# Mutating a minibinder against a Roadblock/LAMTOR2 protein

The target is a Roadblock/LAMTOR2 domain-containing protein from an Anaerolineaceae bacterium.

Target sequence: MEEQNTKSGSHELVQILVEMNQEGGFPISILTDSQGLAIASASSEGFNADKQSAVVAFIQKTAVQVSKQLGFSASEEISLLDADGKHLICRSFKSGGYDLILSVMIPDRSSPYRRVTSAAINKIINVWKNYWK

Starting binder: SEDEQEANFLLILGLYMLREMKETGDPEDREEVEDMISRLRASGNPLFIEVAEEIEKIYEKILAEQ

Predicted complex (target, then binder):
Amino acid sequence: MEEQNTKSGSHELVQILVEMNQEGGFPISILTDSQGLAIASASSEGFNADKQSAVVAFIQKTAVQVSKQLGFSASEEISLLDADGKHLICRSFKSGGYDLILSVMIPDRSSPYRRVTSAAINKIINVWKNYWK
Amino acid sequence: SEDEQEANFLLILGLYMLREMKETGDPEDREEVEDMISRLRASGNPLFIEVAEEIEKIYEKILAEQ
Repeated sequence: MEEQNTKSGSHELVQILVEMNQEGGFPISILTDSQGLAIASASSEGFNADKQSAVVAFIQKTAVQVSKQLGFSASEEISLLDADGKHLICRSFKSGGYDLILSVMIPDRSSPYRRVTSAAINKIINVWKNYWK
Repeated sequence: SEDEQEANFLLILGLYMLREMKETGDPEDREEVEDMISRLRASGNPLFIEVAEEIEKIYEKILAEQ
């Protein structure tokens, strides 16, 4: 395999999201910073990454308000489960000392997500590590 | 857009590099920040140039404080 030194960091992140989506059955996933600015996204036809990014930003702002009101520490995971069994997961993690958020849509609540998303999070963290070496 | 996502990635990388430069005081860390700013300004991409301007602003503030 030929090595190239001009690979985009965001494209490496997109590849991680694509593989995660295929393994977990997720039609859309987004990686954002703590403000909801999208760093990478991977979506199937019929799903809107910009809309999901805006929703994640709103969810994170609300989680901050909840934490203030109820004395919670920083949120690690937010889960929205609707009446039809659709499941939106936002998982917070640190990479290089910065807070990032991985968000996935799960169309069937019975589908497991934790192992698959944890594996992707570990790969994401390594993207910045390799950049720094 | 793809360029916006790459610009966001680069901003986070630059902020991390700035923190390392401030914490270590190592000339090599400072030179890496300067190189990143130079490359982004030379890119011809307005979004990457904006990232370079943001990083340079913080870079100069750090140097002024030391």

Every structure and outcome here is a computed prediction, not a laboratory measurement.

## Y16I

Does Y16I favour predicted binding or disfavour it?

Result: It favours it, and is kept. On the binder's first helix, Tyr16 lies against target Gly96, Tyr98 and Trp132, whereas isoleucine meets Gly96 and Trp128. A compact hydrophobic side chain may fit better beside these rings.

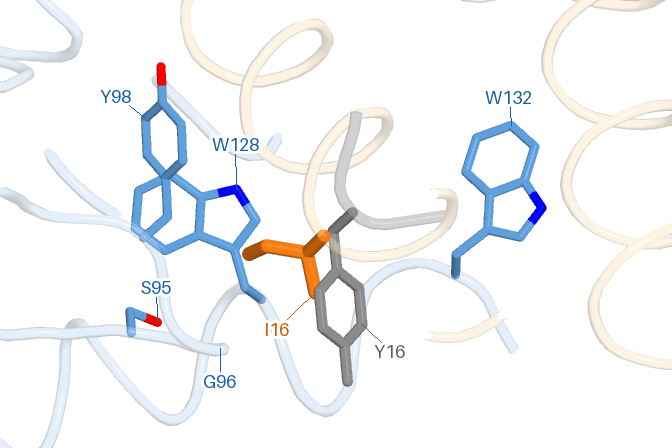
Y16I near target Gly96, Tyr98, Trp128 and Trp132, with the old side chain gray, the new one orange and target residues blue. Each close-up shows one of several predicted models, with close polar atoms joined by dashes; only those that persist from model to model count as bonds in the text.

## L13R

Quick check on L13R: gain, loss, or wash?

Result: A predicted loss, so leucine stays. Binder Leu13, on the first helix, nestles against target Trp128, Tyr131 and Trp132. Arginine retains only Trp128, and binder Phe9 loses its backbone hydrogen bond to that residue. A charged group probably suits this aromatic patch poorly.

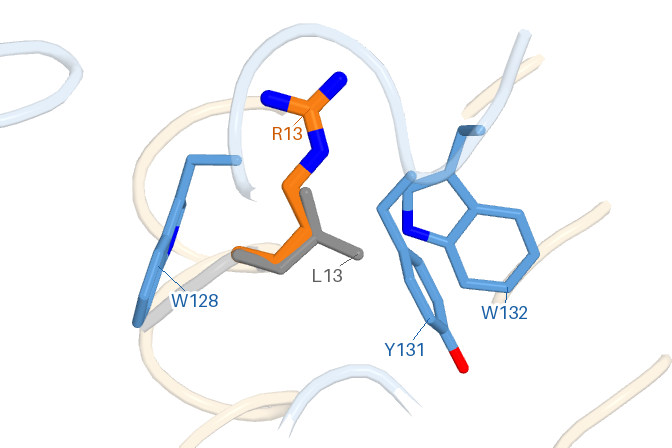
L13R beside target Trp128, Tyr131 and Trp132.

## E32K

Would E32K be considered an affinity-maturing change?

Result: No, predicted affinity stays about flat, and the variant is set aside. Glutamate and lysine both merely graze target Trp132 from the second helix, which may explain why reversing the charge matters little.

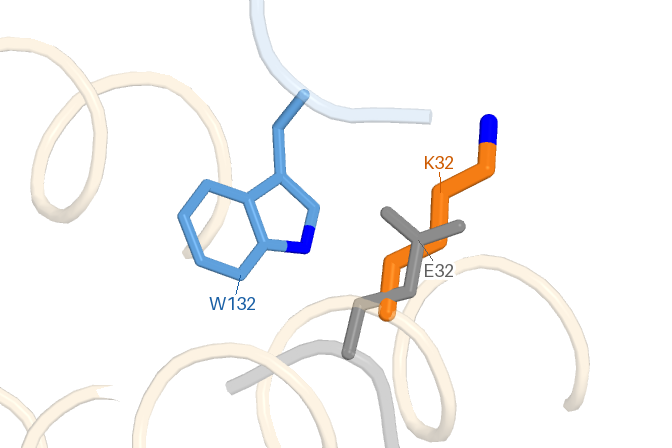
E32K beside target Trp132.

## N8R

Good or bad for binding: N8R?

Result: Good, as modelled, and it carries forward. Both side chains hydrogen-bond from the first helix to the backbone of target Ala38, but arginine rests on Leu37 where asparagine meets Ile39. Its longer hydrocarbon stem may offer better packing. Elsewhere, binder Glu32 settles against target Trp132, and binder Ile12 leaves target Ile39.

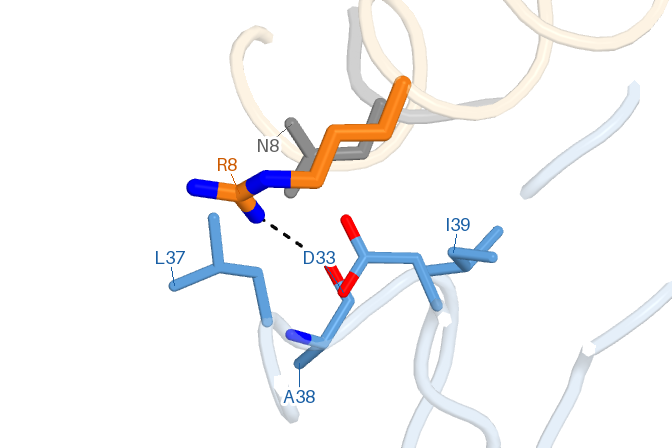
N8R with target Asp33, Leu37, Ala38 and Ile39.

## E65A

Is the E65A variant worse at binding than the best design so far?

Result: No, it is predicted to be about equivalent, and is not adopted. Neither residue makes lasting contact with the target from this third-helix position.

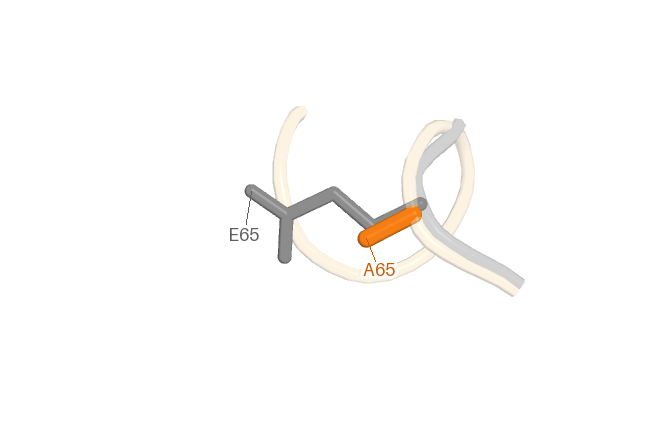
E65A, with no target residue near enough to draw.

## R19Q

Does R19Q favour predicted binding or disfavour it?

Result: Neither, it seems, so arginine stays. Binder Arg19, on the first helix, hydrogen-bonds to the backbone of target Gly96, while glutamine only brushes target Tyr98. That bond appears dispensable here.

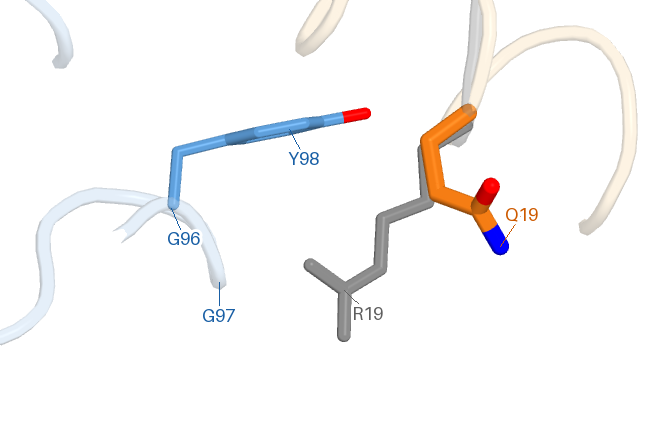
R19Q near target Gly96, Gly97 and Tyr98.

## Q5Y, I12G, R19N and E32K

Are Q5Y, I12G, R19N and E32K together a gain, a loss, or a wash?

Result: A predicted gain, and all four are kept. Binder Tyr5 covers target Ala38 as well as the Ile39 that glutamine touches. Gly12 gives up isoleucine's packing against target Trp128, Asn19 preserves the bond to target Gly96, and Lys32 loosens contact with target Trp132.

Binder Glu6 also gains a hydrogen bond to target Tyr131, while binder Phe9 and Ile16 reach target Ser10 and Ser95, respectively. No single mutation can be credited.

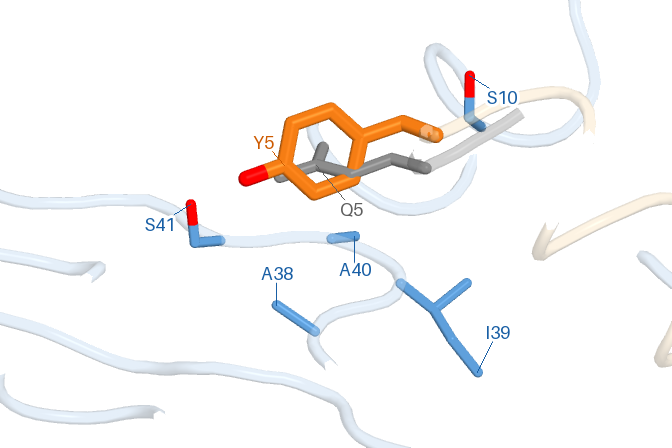
Q5Y near target Ala38, Ile39 and Ala40.

## F9I, G12V, M36F and R39I

Would F9I, G12V, M36F and R39I together mature affinity?

Result: No, they sharply erode predicted affinity and are dropped. The variant cannot be placed reliably on the target. Beforehand, binder Phe9 sits among target Gly9, Ser10, Leu13, Val127, Trp128 and Tyr131, while the binder's second-helix Met36 and Arg39 lean on target Trp132. Losing the phenyl ring is a plausible cause, though it is not isolated.

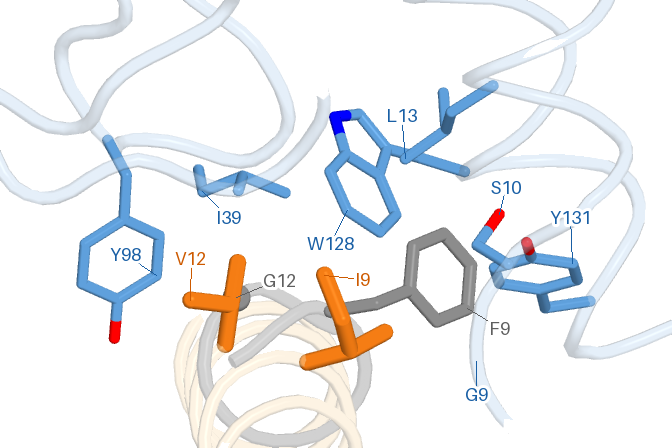
F9I and G12V near target Leu13, Ile39, Tyr98, Trp128 and Tyr131.

## L13R in the Gly12 background

Good or bad for binding: L13R in this background?

Result: Bad, by prediction, and leucine stays. Arginine lies along target Trp128 and Tyr131 and hydrogen-bonds to their backbones, but loses Trp132. The bonds from binder Glu6 to target Tyr131 and binder Asn19 to target Gly96 also go. The new bonds apparently cannot repay these losses.

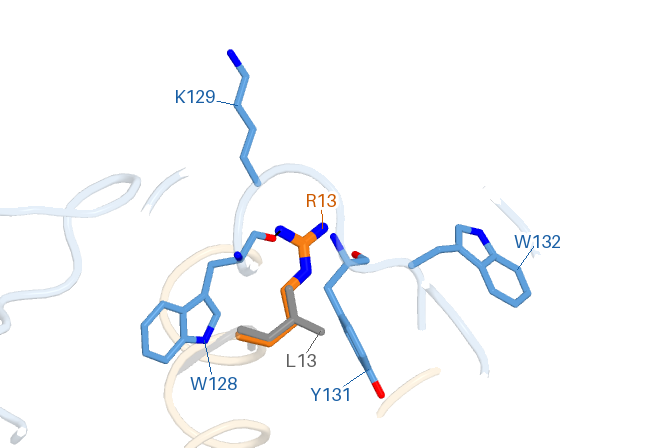
L13R with target Trp128, Lys129, Tyr131 and Trp132.

## G12Y

Is the G12Y variant worse at binding than the best design so far?

Result: Yes, it is predicted to be far worse, and is discarded. Binder Gly12 only skims target Tyr98 and Trp128. Tyrosine hydrogen-bonds to target Asp33 and presses against Asp33, Ile39 and Trp128. These added contacts do not explain the loss, though a rigid ring may be hard to accommodate here.

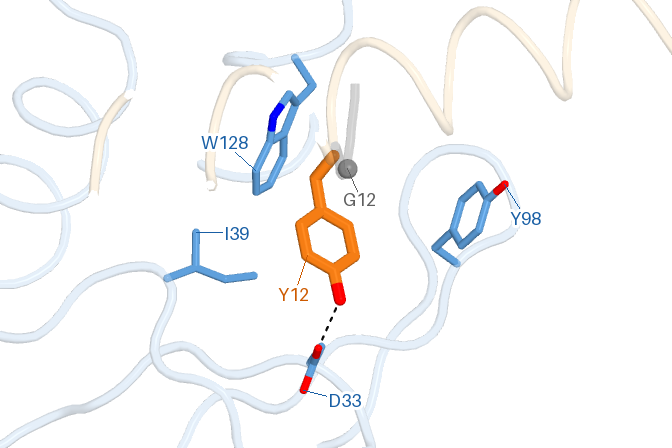
G12Y among target Asp33, Ile39, Tyr98 and Trp128.

## L13N

Does L13N favour predicted binding or disfavour it?

Result: It disfavours it, and is not kept. Asparagine still touches target Trp128 and Tyr131 but misses Trp132, and binder Glu6 loses its bond to target Tyr131. A polar amide probably complements these rings less well than leucine.

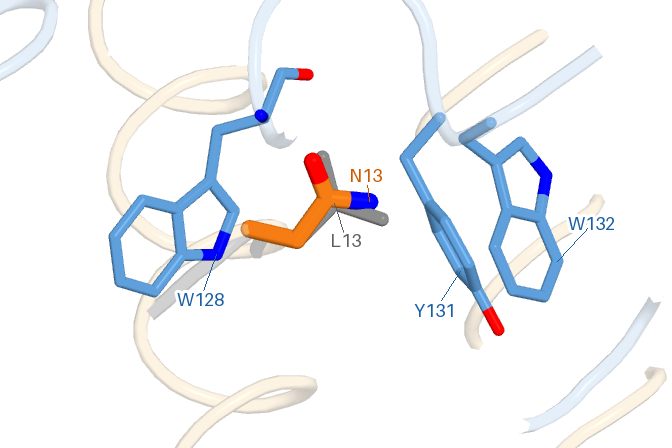
L13N beside target Trp128, Tyr131 and Trp132.

## L13I

Quick check on L13I: gain, loss, or wash?

Result: A large predicted loss, so leucine remains. Isoleucine keeps target Trp128, Tyr131 and Trp132 as partners, although binder Phe9 loses target Ser10. The contacts hardly explain so steep a drop. Branching next to the backbone may alter how the helix sits.

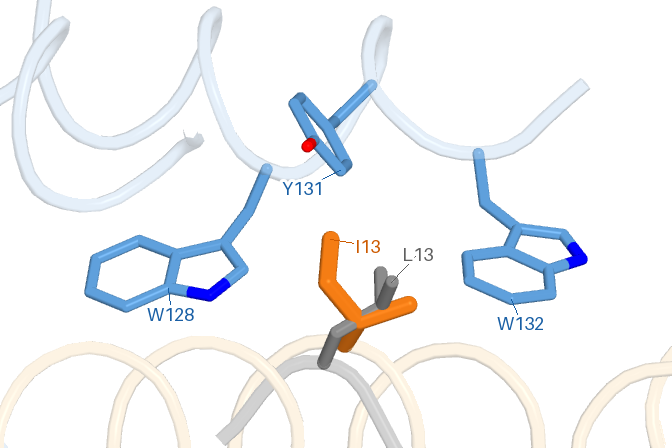
L13I beside target Trp128, Tyr131 and Trp132.

## E2L, Y5H, K32F and R39G

Would E2L, Y5H, K32F and R39G count as affinity-maturing?

Result: No, computed affinity falls steeply, and the set is dropped. No dependable bound arrangement emerges. Binder Glu2 and Lys32 have only glancing contacts to lose, whereas Tyr5 covers target Ala38 and Ile39, and binder Arg39 meets target Trp132. The latter two changes seem likelier causes, but the effects cannot be separated.

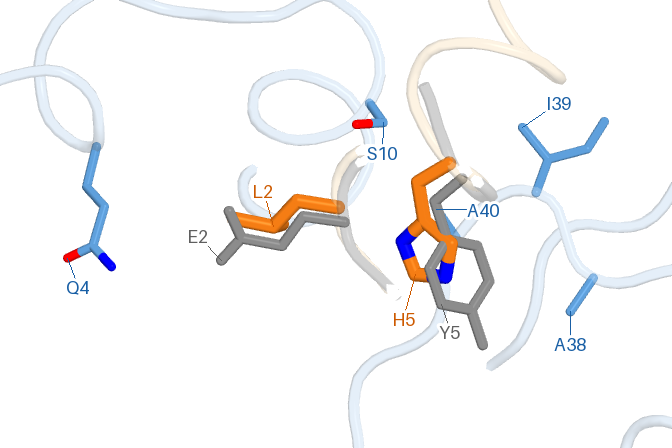
Y5H and E2L laid onto the earlier design's pose, near target Gln4, Ser10, Ala38 and Ile39.

## E6I, F9R, I16V and R39Q

Good or bad for binding: E6I, F9R, I16V and R39Q?

Result: Very bad, as modelled, and none is kept. The binder's placement becomes uncertain. Isoleucine cannot reproduce binder Glu6's hydrogen bonds to target Gly9, Ser10 and Tyr131, and arginine would bring charge into binder Phe9's largely hydrophobic site. Either could be responsible, as could disturbed packing at binder positions 16 and 39.

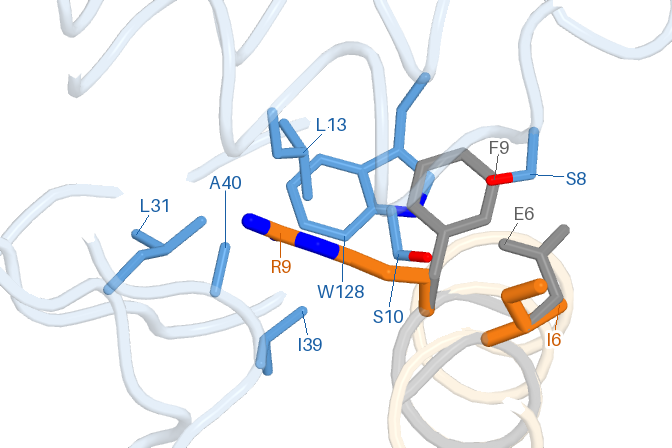
F9R and E6I laid onto the earlier design's pose, near target Ser8, Ser10, Leu13 and Trp128.

## G12K and L13I

Is the variant with G12K and L13I worse at binding than the best design so far?

Result: No, it is predicted to be roughly equivalent, and is not adopted. Unlike glycine, binder Lys12 reaches target Leu37 and hydrogen-bonds to the Ala38 backbone. Binder Ile13 holds target Trp128 and Trp132 but not Tyr131. The binder shifts, its Tyr5 leaving target Ala38 and Ile39 for His11. Lysine thus appears to offset the cost of L13I, perhaps through this different seating.

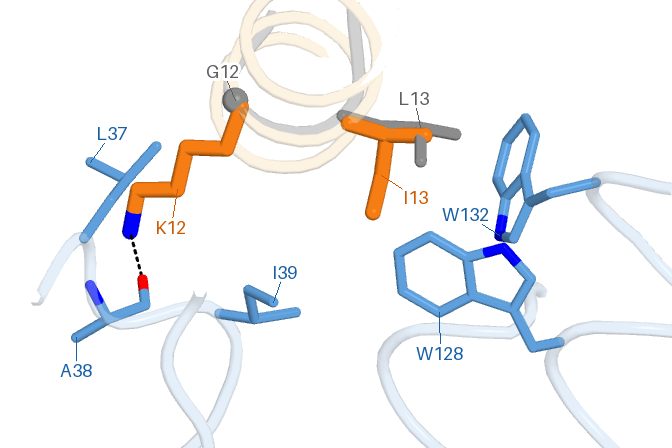
L13I and G12K near target Leu37, Ala38, Trp128 and Trp132, with the old binder laid onto the new pose.

## L11R and E23R

Do L11R and E23R favour predicted binding or disfavour it?

Result: They favour it, and both are kept. Neither first-helix position has a stable target contact beforehand. Afterwards, binder Arg11 just grazes target Asp33 and Tyr98, and binder Arg23 still has none. The contacts leave the gain unexplained, though longer-range attraction to acidic target residues might contribute.

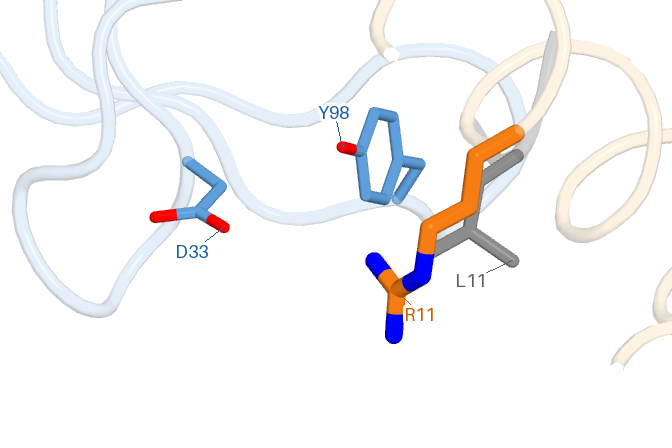
L11R near target Asp33 and Tyr98.

## The overall best design

The best design carries Q5Y, N8R, L11R, I12G, Y16I, R19N, E23R and E32K. It is predicted to bind far better than the start, with a confidently modelled interface.

Final sequence: SEDEYEARFLRGLGLIMLNEMKRTGDPEDREKVEDMISRLRASGNPLFIEVAEEIEKIYEKILAEQ

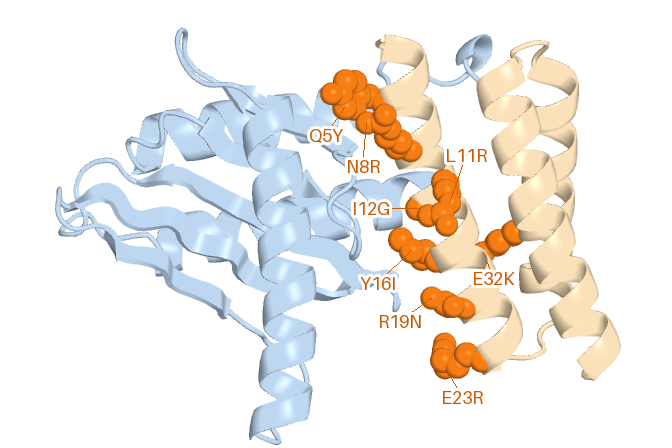
The whole final complex, with the target pale blue, the binder pale orange and side chains that differ from the start as orange spheres.

## What does this target want from a binder?

The predictions favour a helix that lays hydrophobic side chains against target Tyr98, Trp128, Tyr131 and Trp132. Binder Phe9 and Leu13 form the centre, supported by Leu15, Ile16 and Met17. Position 13 prefers leucine, and position 16 does better with isoleucine than tyrosine.

Around this centre, the favoured binder engages the target's loops: Glu6 hydrogen-bonds to target Gly9 and Ser10, Arg8 combines packing with a bond to target Ala38, and Tyr5 covers target Ala38 and Ile39. Binder position 19 accepts several polar residues.

The predictions argue against tyrosine at binder position 12 and against arginine, asparagine or isoleucine as lone changes at 13. Replacing binder Phe9 or Arg39 also looks risky, although that evidence comes only from combined mutations.